# A nanobody against the helical face of a Pleionea immunity protein

A tyrosine sits among aliphatic side chains and glutamates on the helical face of immunity protein 8, from a polymorphic toxin system of Pleionea. This face was the target of a nanobody (VHH), varied by script-chosen mutations. All structures and effects on binding described here came from a structure prediction model, with no laboratory test behind them.

Target sequence: MNDLSLGCADSYPVHDVYTFSDDIERIRVCDHDFEPAIDVHEPAKDGWHGFCLMYHCNLEWCDTEFKIEDLDELIVLLETGAEKAQPSYFDRENCYSLIVFLKEAKSKNRSVSVLKE

Starting nanobody: QVQLQESGGGLVQPGGSLRLSCAASGSTSSINSDGWYRQAPGKQRELVAAIFTADYTYYADSVKGRFTISRDNAKNTVYLQMNSLKPEDTAVYYCTAFVDDDLVEYWGQGTQVTVSS

Predicted structure:
Amino acid sequence: MNDLSLGCADSYPVHDVYTFSDDIERIRVCDHDFEPAIDVHEPAKDGWHGFCLMYHCNLEWCDTEFKIEDLDELIVLLETGAEKAQPSYFDRENCYSLIVFLKEAKSKNRSVSVLKE
Amino acid sequence: QVQLQESGGGLVQPGGSLRLSCAASGSTSSINSDGWYRQAPGKQRELVAAIFTADYTYYADSVKGRFTISRDNAKNTVYLQMNSLKPEDTAVYYCTAFVDDDLVEYWGQGTQVTVSS
């Protein structure tokens, strides 16, 4: 399994770390690389759905690996969120690297899972 | 809606060069990112290059240093300059554009590139 760690991912537990994996390769990102792009999105009137439901509402996420049910949806969230994210600490380039990882996995019809450490 | 049309493919000798073009038409103002994929006979489709900003581009390891992606915003056209071509680069090349307003990645019809003696 190939392993790629970006930015502040080696600073656990100072920063939350997320590992995305597709059984062949994995990428580790930290809160600064990922969360601002997700956090720009608002819930629907009936609450959170899809990836955002898991991200915002799963209090037991840590140390549990979750399959991403709709990889296209996550790519859309990150593409749009990376453009809009405001915090100055957001590492937009590392977020682009995550998007590339997801697109490569999708193009090869591989499932992707995420683990919050 | 966005429509993508590739051009510039063809037959070229090893070591030669080609420039692929991908002209976008329709509602192009919300294109966030562009990409080039390729698929060789009997192989999985692979992401070859992507452009998110003029300052952030991605290249697959197999083409790094030989291929250059660029975008001309005035023409709504993305280019893939392919230098030092190898027989292994033989494939159908597809351009893509992610359109934020539609939350969809659009694909062109593909253009054949053949590198042969």

Numbering runs sequentially along each chain and follows no antibody scheme. Each variant was compared with the parent sequence, the best design up to that point, and mutations always refer to the nanobody.

At the start, the nanobody's CDR2 loop lay over the target helix bearing Y96, while CDR3 lay near target V76 and T80. Framework residues Y37, Q44 and R45 met target S107 and K108.

## The CDR2 face and its neighbors

The first variant, Y56F/D100L, was more likely to bind, by the model, and became the parent sequence. In CDR2, F56 kept the tyrosine's contacts with target E93 and Y96 but gave up its hydrogen bond to S97. In CDR3, D100 had touched target T80 while holding its negative charge near E83, and leucine kept the contact without the charge. Relief of that repulsion was a plausible benefit, although neither mutation was tested alone.

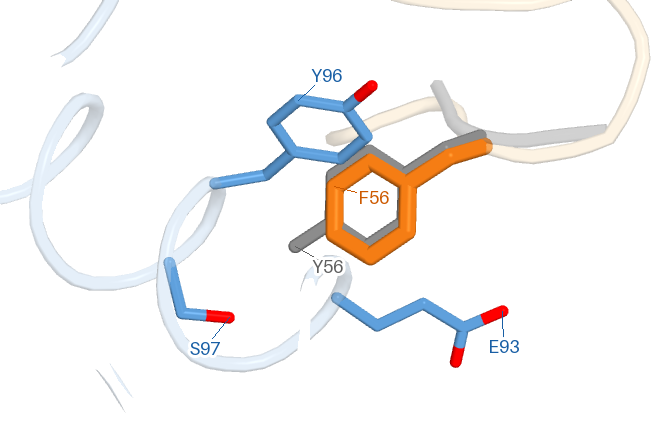
Y56F beside target E93, Y96 and S97, with the old side chain gray, the new one orange and the target's residues blue. Each close-up shows one of several predicted models, with close polar atoms joined by dashes; only those that persist from model to model count as bonds in the text.

N32S/F52T made binding far less likely in the model. In CDR1, N32 had hydrogen-bonded to the side chain and backbone of target E79, while F52 in CDR2 had covered target Y96, I99 and V100. Threonine offers much less nonpolar surface, but the variant could not be placed reliably, and the two effects could not be separated.

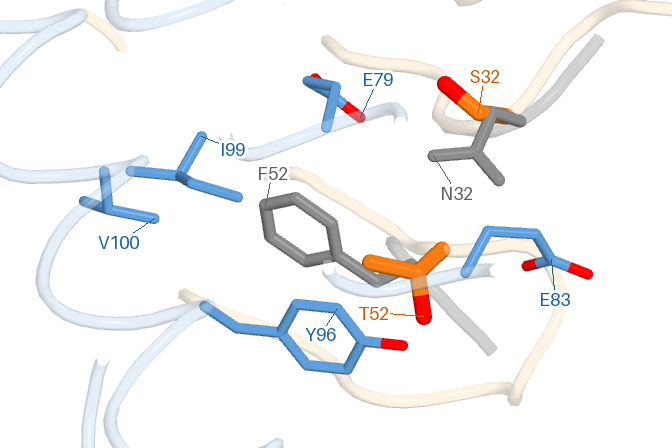
N32S/F52T laid onto the parent's pose, with target E79, E83, Y96, I99 and V100.

With F56M, the predicted likelihood of binding fell sharply. The ring had rested against target E93 and Y96, and without it no dependable pose emerged. Methionine is also hydrophobic, which suggested that a flat, rigid shape mattered here.

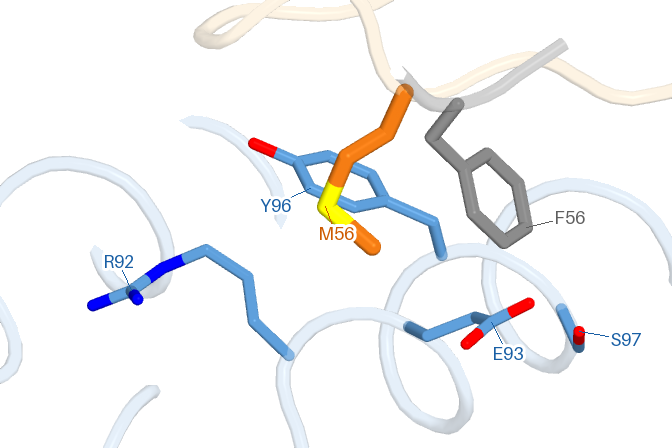
F56M near target R92, E93, Y96 and S97.

F56N was also far less likely to bind, by the model. A small polar amide replaced the ring beside target E93 and Y96, and the pose became uncertain. Its capacity for hydrogen bonding apparently could not make up for the lost aromatic surface.

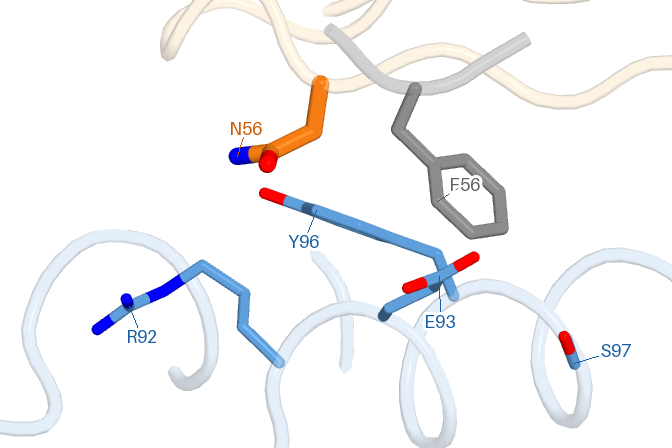
F56N with target R92, E93, Y96 and S97.

In CDR3, L103V left the nanobody less likely to bind, by the model. Both leucine and valine touched target V76, so the contacts did not explain the decline. Valine's shorter reach may have made for a poorer fit.

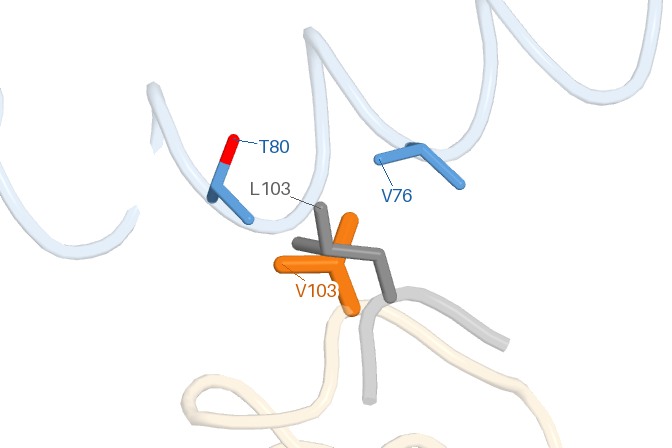
L103V beside target V76 and T80.

The model judged F52K far less likely to bind, and offered no trustworthy pose for it. Lysine put a flexible, charged chain where phenylalanine had covered target Y96, I99 and V100. Such a patch probably needed a broad nonpolar partner, and burying a charge there would be costly.

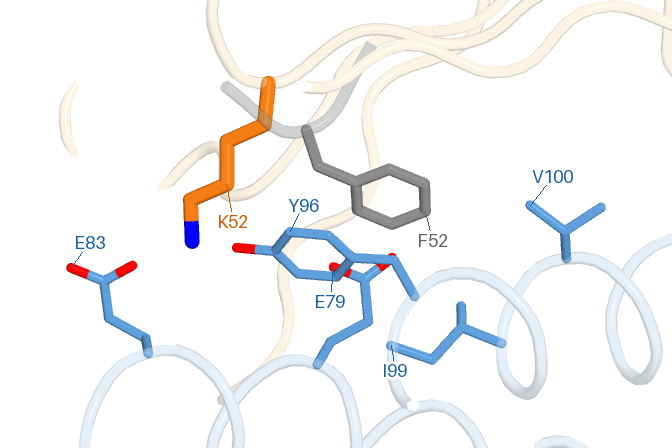
F52K laid onto the parent's pose, with target E79, E83, Y96, I99 and V100.

A54G left the modelled likelihood of binding about the same, and the parent sequence was kept. Neither residue at this CDR2 position made a lasting contact with the target, so the methyl group seemed to contribute little.

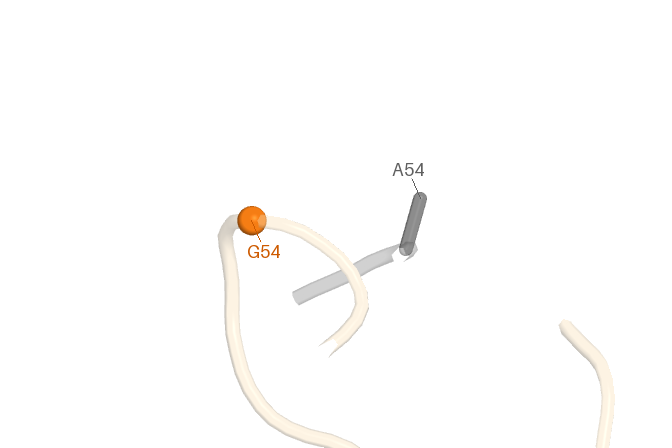
A54G with the parent laid onto the new pose and no target residue close enough to be drawn.

For F56G, binding became far less likely in the prediction. Glycine left no side chain to meet target E93 and Y96, and the model could not settle on a pose. Added backbone flexibility may have compounded the loss of the ring.

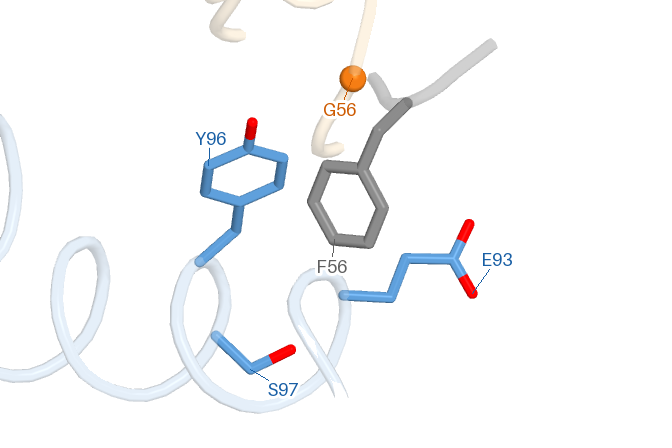
F56G near target E93, Y96 and S97.

Y58L, also in CDR2, was much less likely to bind, by the model. The tyrosine had done double duty, lying against target V100 and hydrogen-bonding to E104. Leucine has neither its ring nor its hydroxyl, and with no reliable pose it was unclear which loss mattered more.

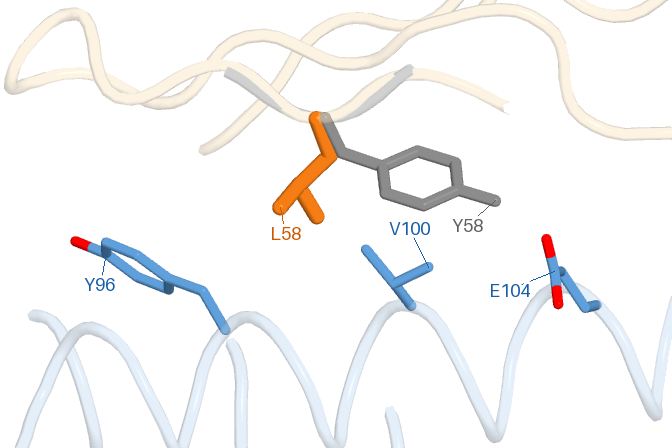
Y58L laid onto the parent's pose, with target Y96, V100 and E104.

## CDR1 and CDR3 along the helix from V76 to E83

L103R raised the predicted likelihood of binding and was carried forward. Leucine had touched only target V76, whereas arginine reached T80 as well, and nanobody N32 gained contact with target E83. Arginine's long aliphatic stem can lie along a surface while its charged tip stays solvated. Together with the valine result, this suggested that reach was useful here.

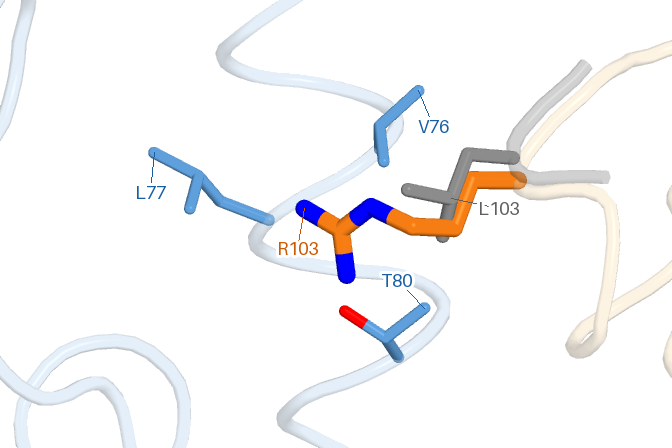
L103R beside target V76, L77 and T80.

By the model, E105S was less likely to bind. The CDR3 glutamate had formed a salt bridge with target K103, whereas serine found no stable partner. Nanobody N32 also lost a hydrogen bond to target E79, and F98 lost contact with T80. The charge pair may therefore have helped to steady the surrounding loops.

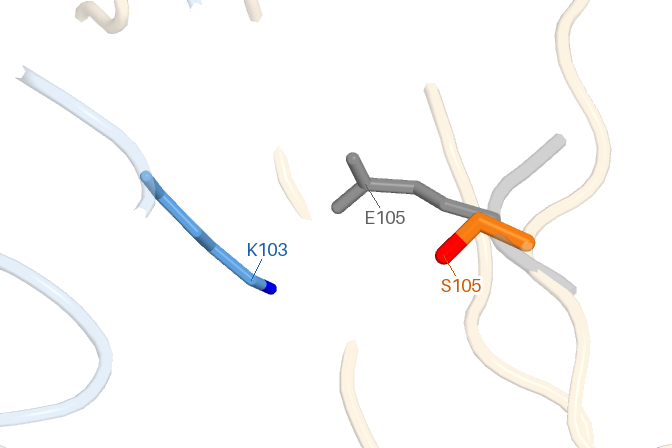
E105S near target K103.

N32S, now on its own, was more likely to bind, by the model, and entered the parent sequence. Serine gave up the hydrogen bond to target E79 but stayed against E83, while nanobody T53 gained hydrogen bonds to target E83 and Y96. The smaller residue may have let CDR2 settle closer. This pointed to F52T as the liability in the earlier pair, although the parent had since changed.

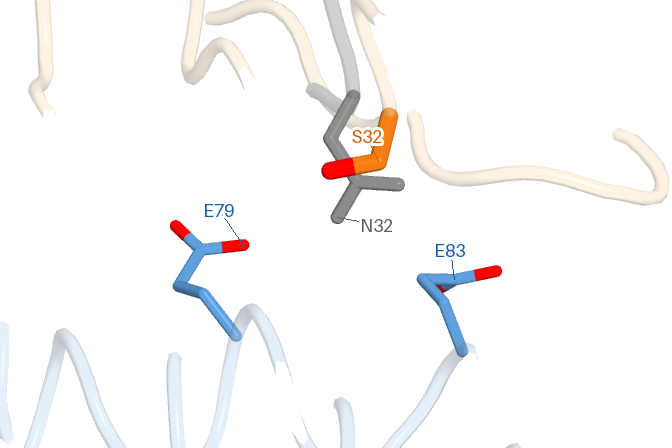
N32S beside target E79 and E83.

S33I/L100I was predicted to be far less likely to bind. In CDR1, isoleucine could not make the hydrogen bond from S33 to target E79. L100 had by then touched both target T80 and E83, but I100 kept only T80. Nanobody D34 came near target K103 and the like-charged E79, and the framework hydrogen bonds to S107 and K108 disappeared. Either branched side chain could have disturbed the fit.

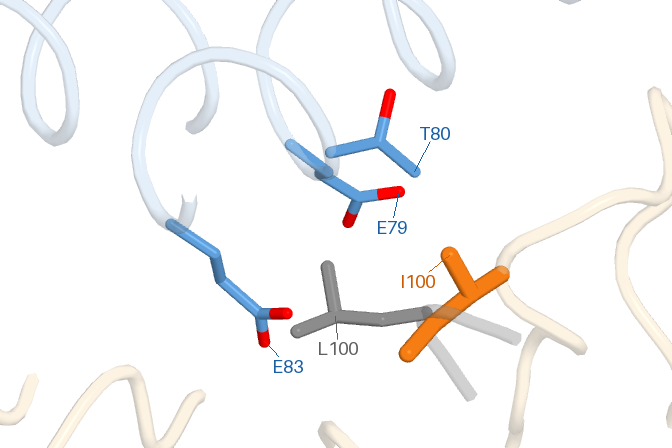
L100I, from the S33I/L100I variant, with target E79, T80 and E83.

T53A/R103Q was about as likely to bind as the parent in the model, and was not adopted. Alanine lost the hydrogen bonds from T53 to target E83 and Y96. Glutamine only grazed target V76 and T80, where arginine had made close contact, including a hydrogen bond to T80. Nanobody F98 and L100 also lost touch with T80. The contacts did not explain the unchanged outcome, which cautioned against treating any of these interactions as essential.

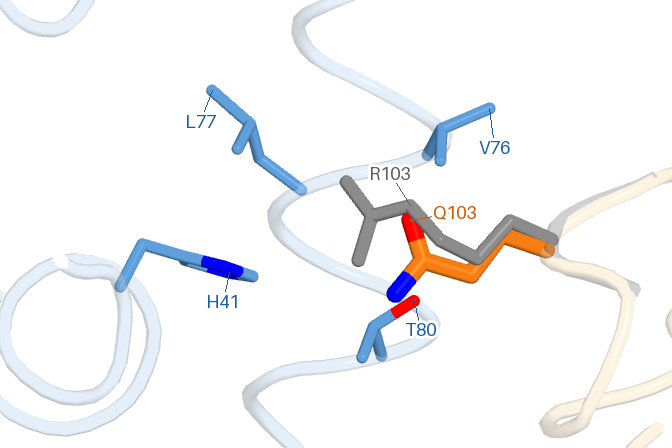
R103Q, from the T53A/R103Q variant, with target H41, V76, L77 and T80.

S33D/E105D lowered the modelled likelihood of binding. Both aspartates formed salt bridges with target K103, and D105 paired with K106 too. However, D33 replaced a hydrogen bond to target E79 with a clash of like charges, and D105 sat near target D72, much as E105 had near E79. The pose shifted, and nanobody Q44 left target K108. Extra salt bridges apparently did not offset these changes, though neither mutation could be blamed alone.

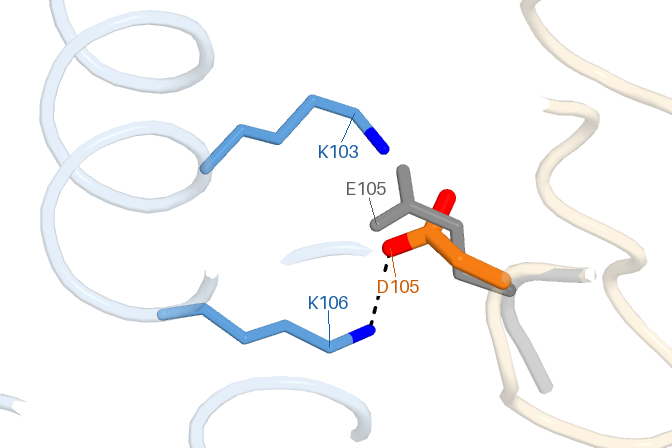
E105D, from the S33D/E105D variant, near target K103 and K106, with the parent laid onto the new pose.

## CDR2 over the helix from E93 to E104

Binding was far less likely with Y58I, by the model. Isoleucine touched target Y96, S97 and V100 but could not hydrogen-bond to E104. The pose shifted and the framework hydrogen bonds to target S107 and K108 were lost. As with leucine, aliphatic bulk seemed a poor substitute for a ring bearing a hydroxyl.

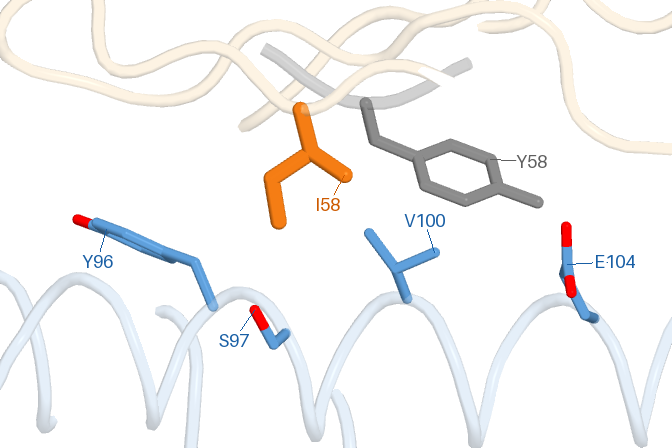
Y58I with target Y96, S97, V100 and E104.

F52V brought a large drop in the predicted likelihood of binding. Valine still touched target Y96 but no longer reached I99 or V100, and nanobody R45 lost its backbone hydrogen bond to target S107. A nonpolar residue apparently also had to be large enough to span this patch.

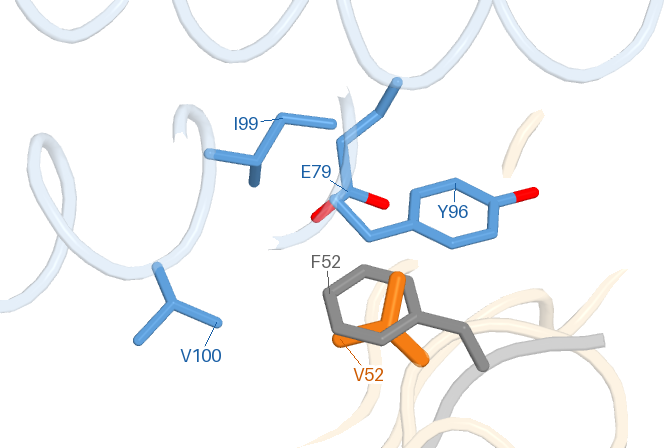
F52V with target E79, Y96, I99 and V100.

The model rated F52T/T53P far less likely to bind and found no convincing pose. The pair removed both the ring over target Y96, I99 and V100 and the hydroxyl able to hydrogen-bond to E83 and Y96. Proline may have strained the loop, but the other results at position 52 suggested that losing the ring could have been enough.

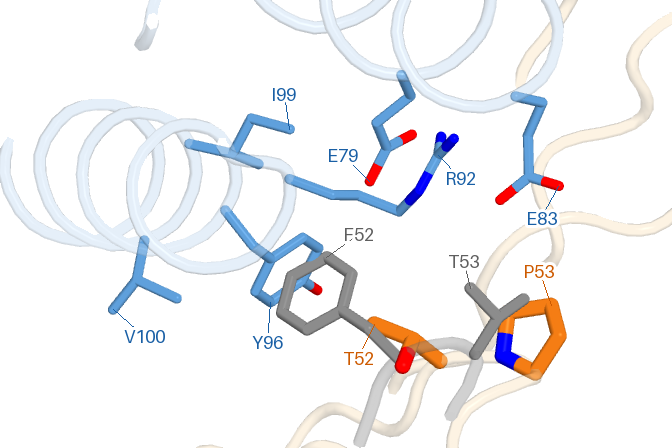
F52T/T53P with target E79, E83, R92, Y96, I99 and V100.

F56S was far less likely to bind, by the model. Serine hydrogen-bonded to target E93 and still touched Y96, yet the framework hydrogen bonds to S107 and K108 were lost. A new polar contact did not appear to replace the broad surface of the ring.

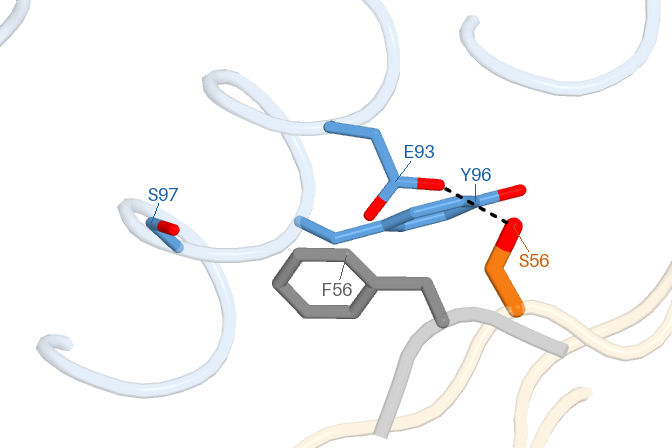
F56S beside target E93, Y96 and S97.

## The interface as a whole

The best design carried N32S/Y56F/D100L/L103R. By the model, it was far more likely to bind than the starting nanobody, and its interface was predicted with confidence.

Final nanobody: QVQLQESGGGLVQPGGSLRLSCAASGSTSSISSDGWYRQAPGKQRELVAAIFTADFTYYADSVKGRFTISRDNAKNTVYLQMNSLKPEDTAVYYCTAFVLDDRVEYWGQGTQVTVSS

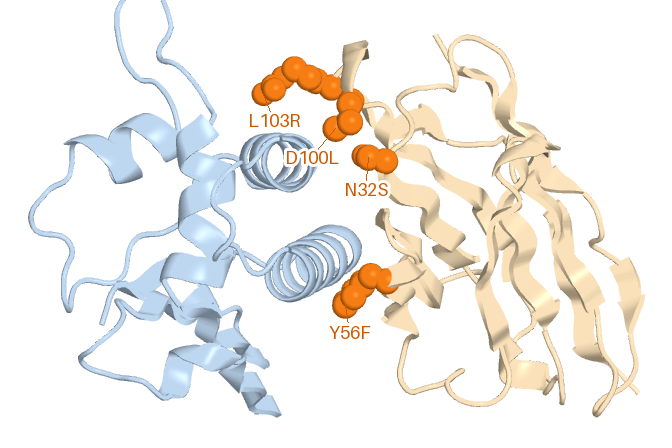
The final complex, with the target pale blue, the nanobody pale orange and the side chains that differ from the start as orange spheres.

The predictions favored aromatic residues in CDR2 above all: F52 across target Y96, I99 and V100, a ring at 56 against E93 and Y96, and Y58 over V100 with its hydroxyl toward E104. Every non-aromatic replacement tried at these positions came with a large predicted loss.

Along the neighboring helix, the model preferred a small serine at nanobody position 32 and a long side chain at 103, near target V76 and T80. Leucine at 100 was favored over aspartate near target E83, though only in company with Y56F. The best design also retained S33 toward target E79, E105 paired with K103, F98 against V76, E79 and T80, and the framework contacts with S107 and K108. The predictions argued against giving up the CDR2 rings, shortening 103 to valine or removing the charge at 105, and more tentatively against adding acidic residues beside target E79 and E83.